# Side-chain preferences of a minibinder against a DinB family protein

The site on this DinB family protein from Bacteroidota poses a mixed chemical problem. A helix rich in aromatic residues lies beside loops that present leucines, acidic side chains and polar backbone groups, so a binder must cover nonpolar surface while also supplying hydrogen-bond partners.

Target sequence: MQNLLQKQYSLIRDTRQLVLDFLENEVKEDVNTPVPALDNKTISYLLKHTACCYFYWLGHYTLQQPLDLLENEQPKTISLIRQHFTRVDNLIAIFFNKFENKWEVEIDGTFSGNPLEHPTPLQILTHVITHEFHHKGQIANMCRMLGHIPPDTDLSNSFTVKV

Starting sequence of the 90-residue binder: SELEKIDKEVEESIKKGDYSKENINKFAEKYFEVFKKLYKEGKLKVIKEQLAKIYSKVKEYEKSSPKASKFLFKILTQVEGRILFKGLGN

Computed backbone of the complex, before any changes:
Amino acid sequence: MQNLLQKQYSLIRDTRQLVLDFLENEVKEDVNTPVPALDNKTISYLLKHTACCYFYWLGHYTLQQPLDLLENEQPKTISLIRQHFTRVDNLIAIFFNKFENKWEVEIDGTFSGNPLEHPTPLQILTHVITHEFHHKGQIANMCRMLGHIPPDTDLSNSFTVKV
Amino acid sequence: SELEKIDKEVEESIKKGDYSKENINKFAEKYFEVFKKLYKEGKLKVIKEQLAKIYSKVKEYEKSSPKASKFLFKILTQVEGRILFKGLGN
């Protein structure tokens, strides 16, 4: 199971790099343009929000690391956003090492006495991954609203075997 | 201050051993409502200091009162979850 989940995350990370490459090379400064249809949120805001979801669930909720959600700085460049996702990758590695052979074991009751509120590491990992892809879809639509046509970044594009 | 009032209520709940899910939700809501007001006033530093204060108390209680530590951490995670997923400006 551990190796399978690591392989799954590698596919997700590779897809993320395609999105970030497109944003850096084609969308450029429009990553900071407010989009009215999304309450004037920016692509850069949603990317930071995505990284913070990993920090919240994997780092803070599960590993009890300190969390700083209220940095005054919105990352203005894809380079700064990549730094956040490098921290996410490091946190993912720590999370996988912590929960080896424990993926369906409820997280320690130190958080609550109510068993129905004790997620498993597999549930948490699945949540942050699907949350990233939810926002990936929003970012693609924001790009179109700003006049940029994103490439097809569906995971299935990594399945192509060249003849 | 409103934050000091909430802090005192939380400490009273700890004194009574009242660690219910209902109180966790109540205190998280109370902190979140004050944080929304502080955010509108541009007082992000006060919000950050209060979150750090709660986290510091979680760590202080870890050995001496694990149940109080758990209670505080659940309040903290619920407030932080509201900030992250609902936002302070909505």

All structures and outcomes here are computed predictions, not measurements, and real binding may differ.

Initially, binder helix 4 lies against the target's Tyr56, His60 and Leu69, while helix 3 meets the target loop around Gln64 to Leu70. Every mutation is in the binder, and each mutant is built on and compared with the baseline, the best design up to that point.

## Helix 4 and the surface around target His60 and Leu69

With glutamine in place of Lys21, isoleucine in place of Val46 and tyrosine in place of Glu80, predicted binding is improved. Tyr80 keeps the glutamate's contacts with target Tyr56, His60, Leu67 and Leu69, but hydrogen-bonds to the Leu67 backbone instead of His60. A ring plausibly suits these largely nonpolar surroundings better than a carboxylate. Gln21 also reaches target Gly113, while Ile46 makes no stable contact, so the gain cannot be assigned to one mutation. All three enter the baseline.

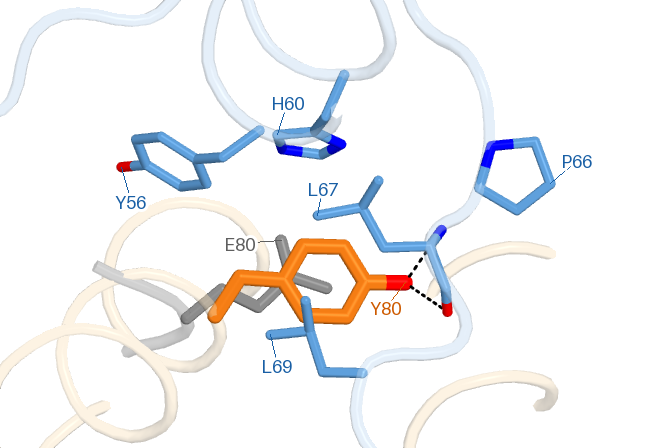
Tyrosine (orange) in place of Glu80 (gray), with target Tyr56, His60, Pro66, Leu67 and Leu69 in blue. These views use one predicted model apiece and draw its polar contacts as dashes; the discussion ignores those that don't recur across predictions.

Valine in place of Tyr55, phenylalanine in place of Tyr80 and threonine in place of Ile83 give a large predicted loss. The mutant cannot be placed reliably on the target. It lacks the tyrosines that bond to the backbone of target Gln64 and Leu67, as well as the isoleucine against Leu69, and any of these may matter.

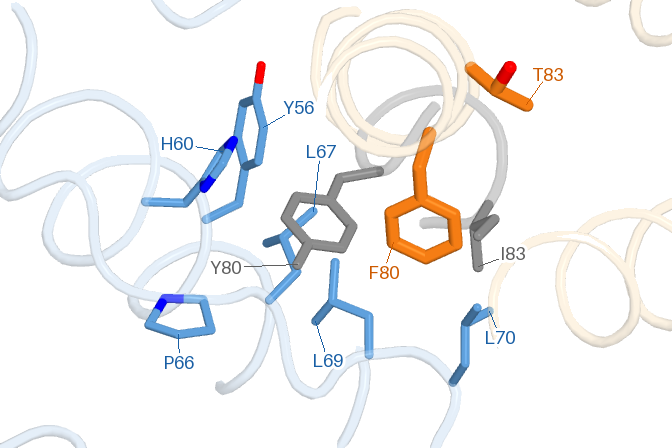
Phenylalanine in place of Tyr80 and threonine in place of Ile83, with target Tyr56, His60, Leu67 and Leu69.

Threonine in place of Leu76, alone, is computed to be strongly unfavorable. The leucine rests against target His60, which the shorter threonine only grazes, and binder Phe85 loses contact with target Tyr56. This baseline appears to rely on the leucine to cover the histidine.

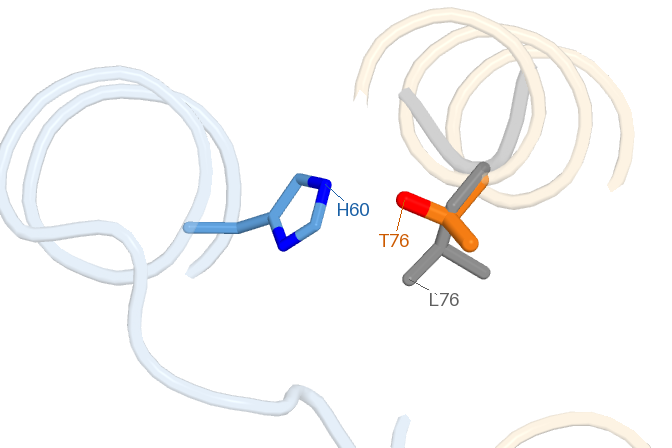
Threonine in place of Leu76, beside target His60.

Glycine in place of Ile83 makes a much poorer predicted binder. Ile83 lies against target Leu69, and without it no dependable bound arrangement emerges. Glycine both removes a nonpolar side chain and tends to destabilize helices, and either effect could be responsible.

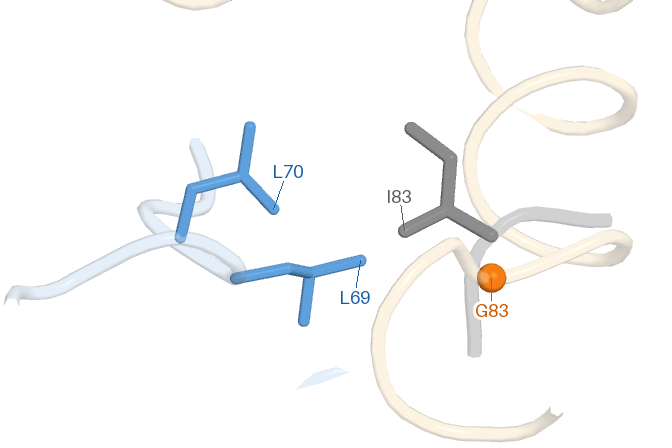
Glycine in place of Ile83, overlaid on the baseline pose with target Leu69 and Leu70.

## Helix 4 along the target's aromatic helix

Predicted binding is greatly reduced by glutamine in place of Lys74 together with tyrosines in place of Leu76 and Phe85. Each gains a hydrogen bond to the target: Gln74 to the Thr110 backbone, Tyr76 to the Leu67 backbone and Tyr85 to Trp57. However, position 85 gives up its packing against target His49 and Tyr56, and the salt bridge from binder Lys48 to target Asp68 disappears. The new bonds apparently do not repay what is displaced.

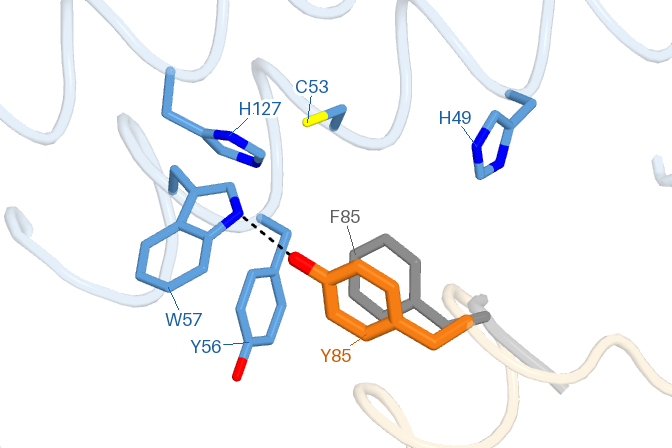
Tyrosine in place of Phe85, with target His49, Cys53, Tyr56 and Trp57.

Leucine in place of Tyr39, tryptophan in place of Phe73 and asparagine in place of Thr77 produce a predicted gain. Trp73 preserves the contacts with target His60 and Gln64 and adds a hydrogen bond to the His60 backbone, which a phenyl ring cannot donate. Asn77 keeps the threonine's bonds to target Tyr56 and His60 while its packing shifts to Tyr61 and Thr110. Leu39 has no lasting contact, and binder Asn25 now bonds to the target's Gly113 backbone. The three mutations are carried forward, their separate shares unknown.

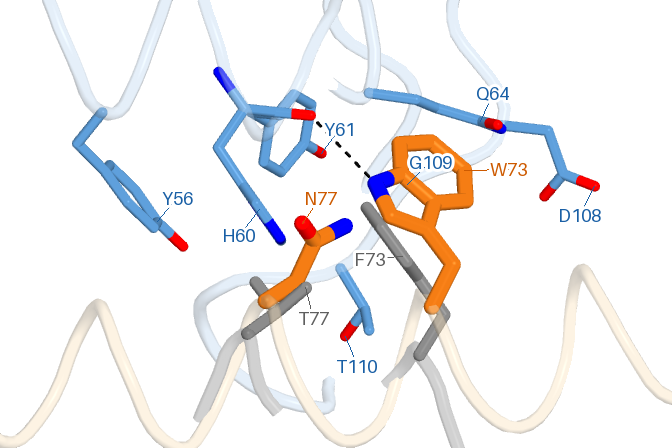
Asparagine in place of Thr77 and tryptophan in place of Phe73, with target Tyr56, His60, Tyr61, Gln64 and Thr110.

On this baseline, threonine in place of Leu76 is expected to help, and it is retained. Here the leucine already makes only marginal contact with target His60, as does the threonine, so there is probably little left to lose. Binder Tyr55 gains a hydrogen bond to that histidine, and binder Trp73 and Tyr80 reach target Pro66 and Leu70, respectively. The smaller residue may let its neighbors settle, which would explain why the same mutation has opposite effects in two backgrounds.

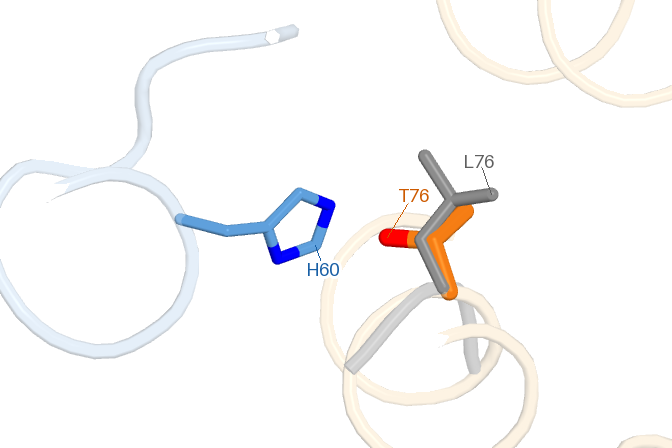
Threonine in place of Leu76, with target His60.

## Helices 2 to 4 and the flanking target loops

Phenylalanine in place of Asn25 sharply reduces predicted binding. The ring touches target Ser112 but cannot reproduce the amide's hydrogen bond to the Gly113 backbone. Binder Gln21 and Asn77 also lose their bonds to target Thr110, suggesting that the polar contacts along this loop support one another.

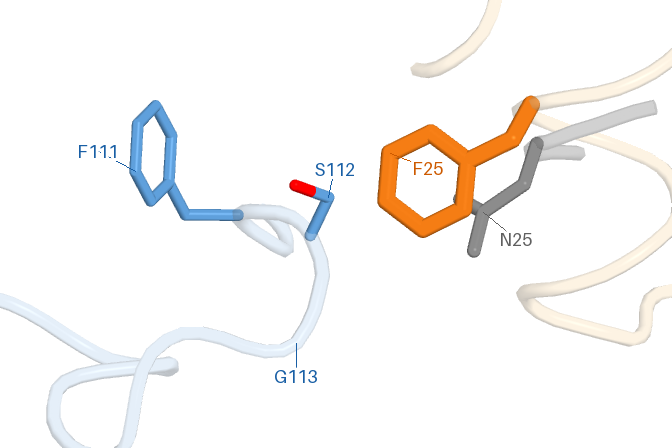
Phenylalanine in place of Asn25, with target Phe111, Ser112 and Gly113.

The mutant with glutamine in place of Leu44, asparagine in place of Gly81 and phenylalanine in place of Leu84 is a poorer predicted binder. Asn81 fits more closely against target Tyr56 and Phe111, and Phe84 extends to target Cys52, Leu67 and Leu70. Meanwhile, position 44 loses target Asn72, and binder Lys70 and Asn77 lose their bonds to the backbone of target Asp108 and Thr110. The added bulk may come at the expense of these loop contacts.

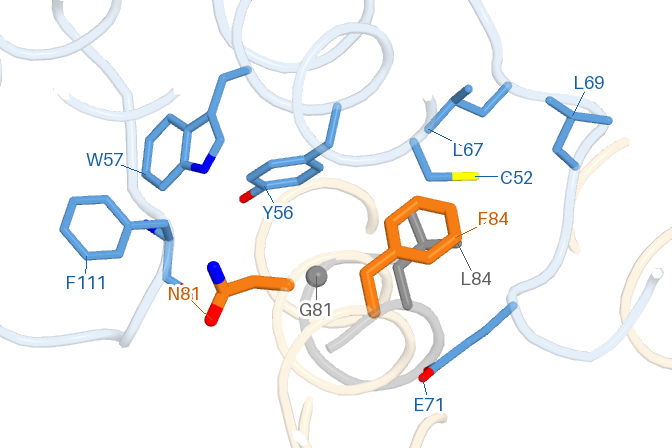
Phenylalanine in place of Leu84 and asparagine in place of Gly81, with target Cys52, Tyr56, Leu67, Leu69 and Phe111.

Methionine in place of Leu44, phenylalanine in place of Tyr55 and isoleucine in place of Phe85 are together computed to be unfavorable. Met44 keeps target Leu70 but not Asn72, and Phe55 has no hydroxyl to bond to target His60. Ile85 retains target Tyr56 and Phe111 but misses His49 and Cys53. Each mutation gives something up, so the cause is unresolved.

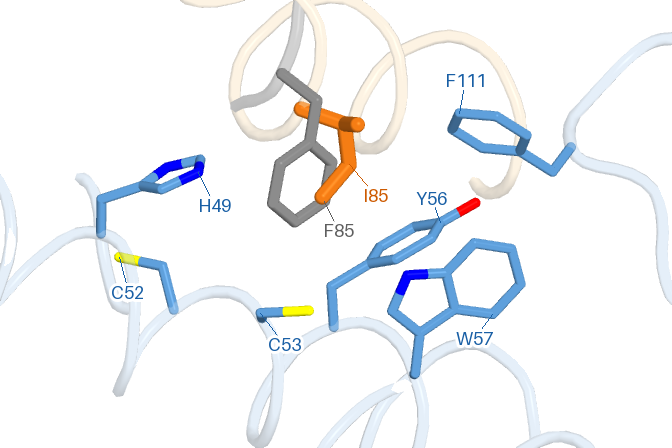
Isoleucine in place of Phe85, with target His49, Cys53, Tyr56 and Phe111.

## The binding face of helix 4 and its helix 3 neighbors

A large predicted loss follows from histidines in place of Thr76 and Leu84 with glutamine in place of Lys86. His76 bonds to target His60 while binder Tyr55 ceases to, so one bond is exchanged for another. His84 keeps target Leu69 but trades Tyr56 for Cys52, and Gln86 loses a faint contact with target Phe111. A polar imidazole may be ill suited to the leucine's nonpolar niche.

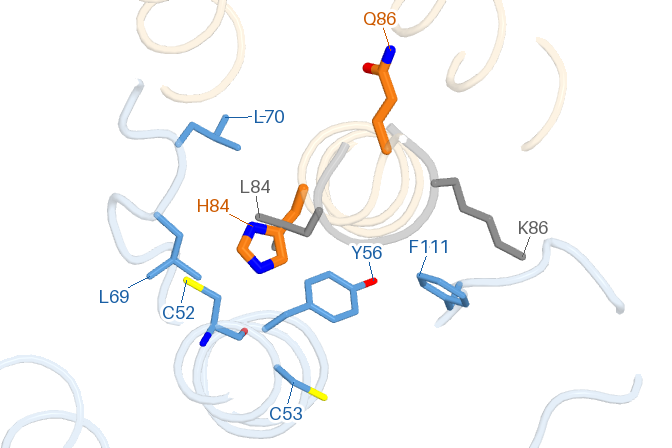
Histidine in place of Leu84 and glutamine in place of Lys86, with target Cys52, Tyr56, Leu69 and Phe111.

Tryptophan in place of Lys48, tyrosine in place of Lys74 and threonine in place of Tyr80 are expected to hurt considerably. The new aromatic residues still touch the loops, but the lysines' salt bridges to target Asp68 and Asp108 are gone. Thr80 reaches only target Tyr56 and Leu67 and lacks the tyrosine's bond to the backbone. Lost charge pairing and reduced coverage are both plausible causes.

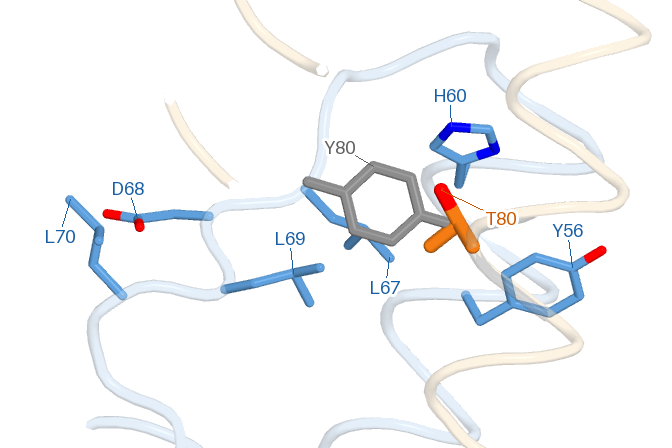
Threonine in place of Tyr80, with target Tyr56, His60 and Leu67 to Leu70.

Predicted binding is much reduced with leucine in place of Trp73, arginine in place of Lys74 and isoleucine in place of Phe85. Where the tryptophan spans target His60 and Gln64 to Pro66, leucine merely brushes Gln64. Arg74 keeps the positive charge but not the salt bridge to target Asp108, and Ile85 misses target His49 and Phe111. Conserving charge or hydrophobicity seems insufficient when shape changes.

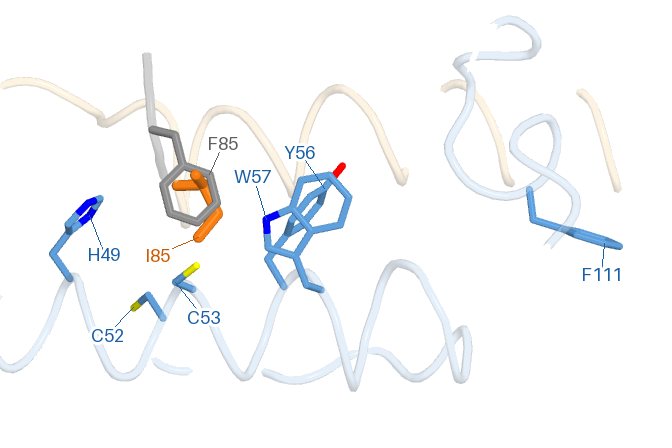
Isoleucine in place of Phe85, near target His49, Cys52, Cys53, Tyr56, Trp57 and Phe111.

Alanine in place of Leu51, arginine in place of Trp73 and serine in place of Leu84 yield a far poorer predicted binder. Its position on the target is too uncertain to describe new contacts. Leu51 only skims target Leu70, so the packing of Trp73 and Leu84 is the more obvious sacrifice, although an effect on the binder's fold is also possible.

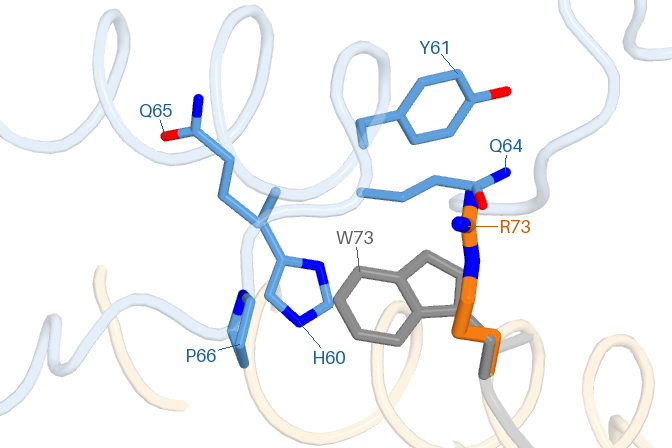
Arginine in place of Trp73, overlaid on the baseline pose with target His60, Tyr61 and Gln64 to Pro66.

The combination of glycine in place of Leu44, lysine in place of Trp73 and aspartate in place of Thr76 is computed to be highly unfavorable. The binder docks differently, with none of these positions in sustained contact. Removing the leucine from target Leu70 and the tryptophan from target His60 and Pro66 may leave the original arrangement poorly anchored.

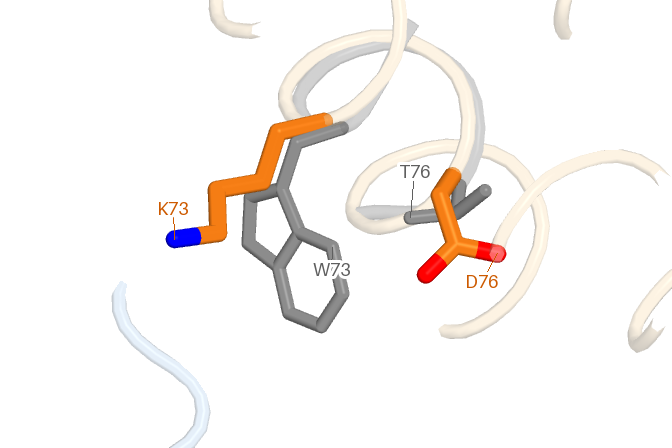
Lysine in place of Trp73 and aspartate in place of Thr76, with the baseline binder overlaid on the new pose and no target residue near enough to draw.

Leucine in place of Asn77 causes a large predicted loss by itself. The main-chain bond to target Tyr56 survives, and the leucine lies against His60 and Tyr61, but the amide's bonds to target His60 and the Thr110 backbone vanish. Binder Tyr55 and Lys70 lose hydrogen bonds too. Since the two side chains are similar in size, the position probably needs polarity to bridge the target's helix and loop.

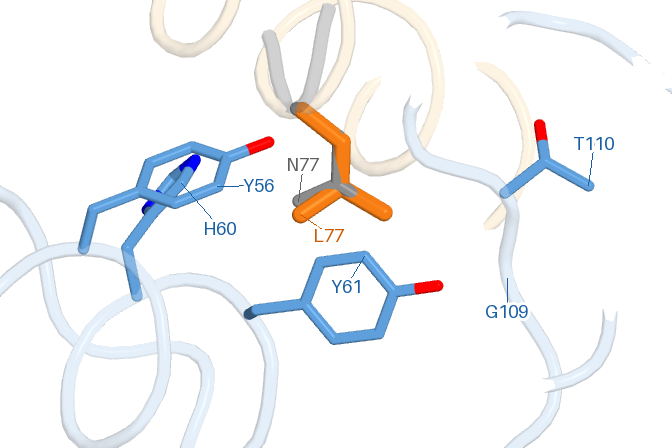
Leucine in place of Asn77, with target Tyr56, His60, Tyr61, Gly109 and Thr110.

Valine in place of Leu44, isoleucine in place of Lys70 and asparagine in place of Tyr80 leave predicted binding essentially unchanged, and the baseline stands. Val44 scarcely reaches target Leu70, and Ile70 abandons target Asp108. Asn80 still contacts target Tyr56, His60 and Leu69 and bonds to His60, while binder Tyr55 takes over the bond to the target's Leu67 backbone. This rearrangement may offset the losses, which include the bond from binder Asn25 to target Gly113.

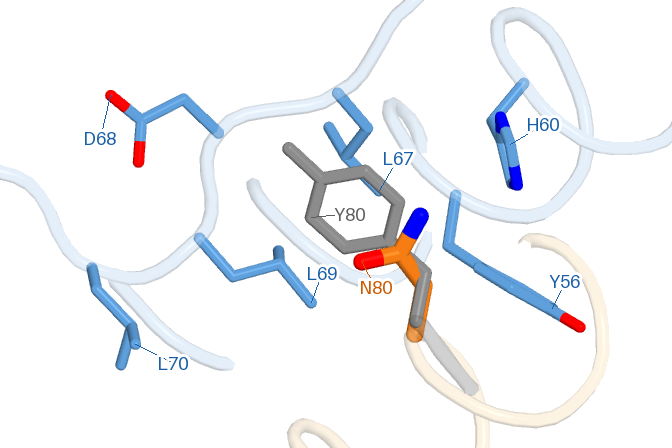
Asparagine in place of Tyr80, with target Tyr56, His60 and Leu67 to Leu70.

## The interface as a whole

The best design carries Gln21, Leu39, Ile46, Trp73, Thr76, Asn77 and Tyr80. It is a far better predicted binder than the starting design, and its interface is modelled with confidence.

Its sequence: SELEKIDKEVEESIKKGDYSQENINKFAEKYFEVFKKLLKEGKLKIIKEQLAKIYSKVKEYEKSSPKASKFLWKITNQVYGRILFKGLGN

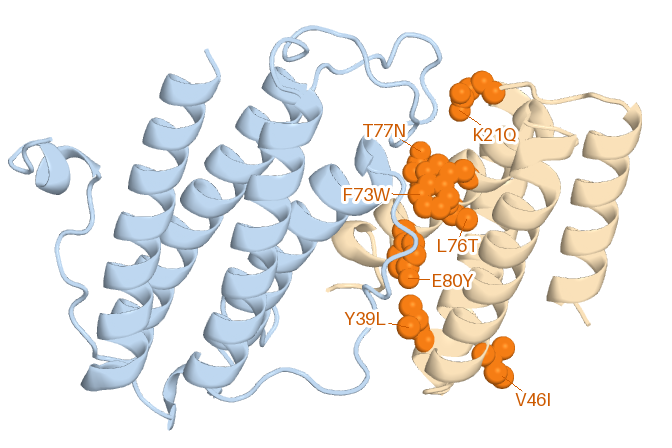
The whole complex, with the target in pale blue, the binder in pale orange and side chains that differ from the start as orange spheres.

The predictions favor a helix 4 that covers the target's aromatic helix and adjoining loops. On the binder, this means a broad ring such as Trp73, aliphatic residues at 83 and 84, and phenylalanine at 85, although only position 83 among these is tested alone. Position 77 calls for a small hydrogen-bonding residue. Position 80 suits a side chain that both packs and hydrogen-bonds, with tyrosine retained and asparagine tolerated in one combination.

Around this core, the predictions favor binder Asn25 against the backbone of target Gly113, binder Tyr55 beside target His60, and binder Lys48 and Lys74 opposite target Asp68 and Asp108. Binder Leu44 and Lys70 appear more replaceable, and the preference at position 76 depends on the surrounding sequence. The predictions disfavor glycine at 83, nonpolar replacements for the asparagines at 25 and 77, and combinations that gain bulk or new hydrogen bonds at the cost of established packing and loop contacts.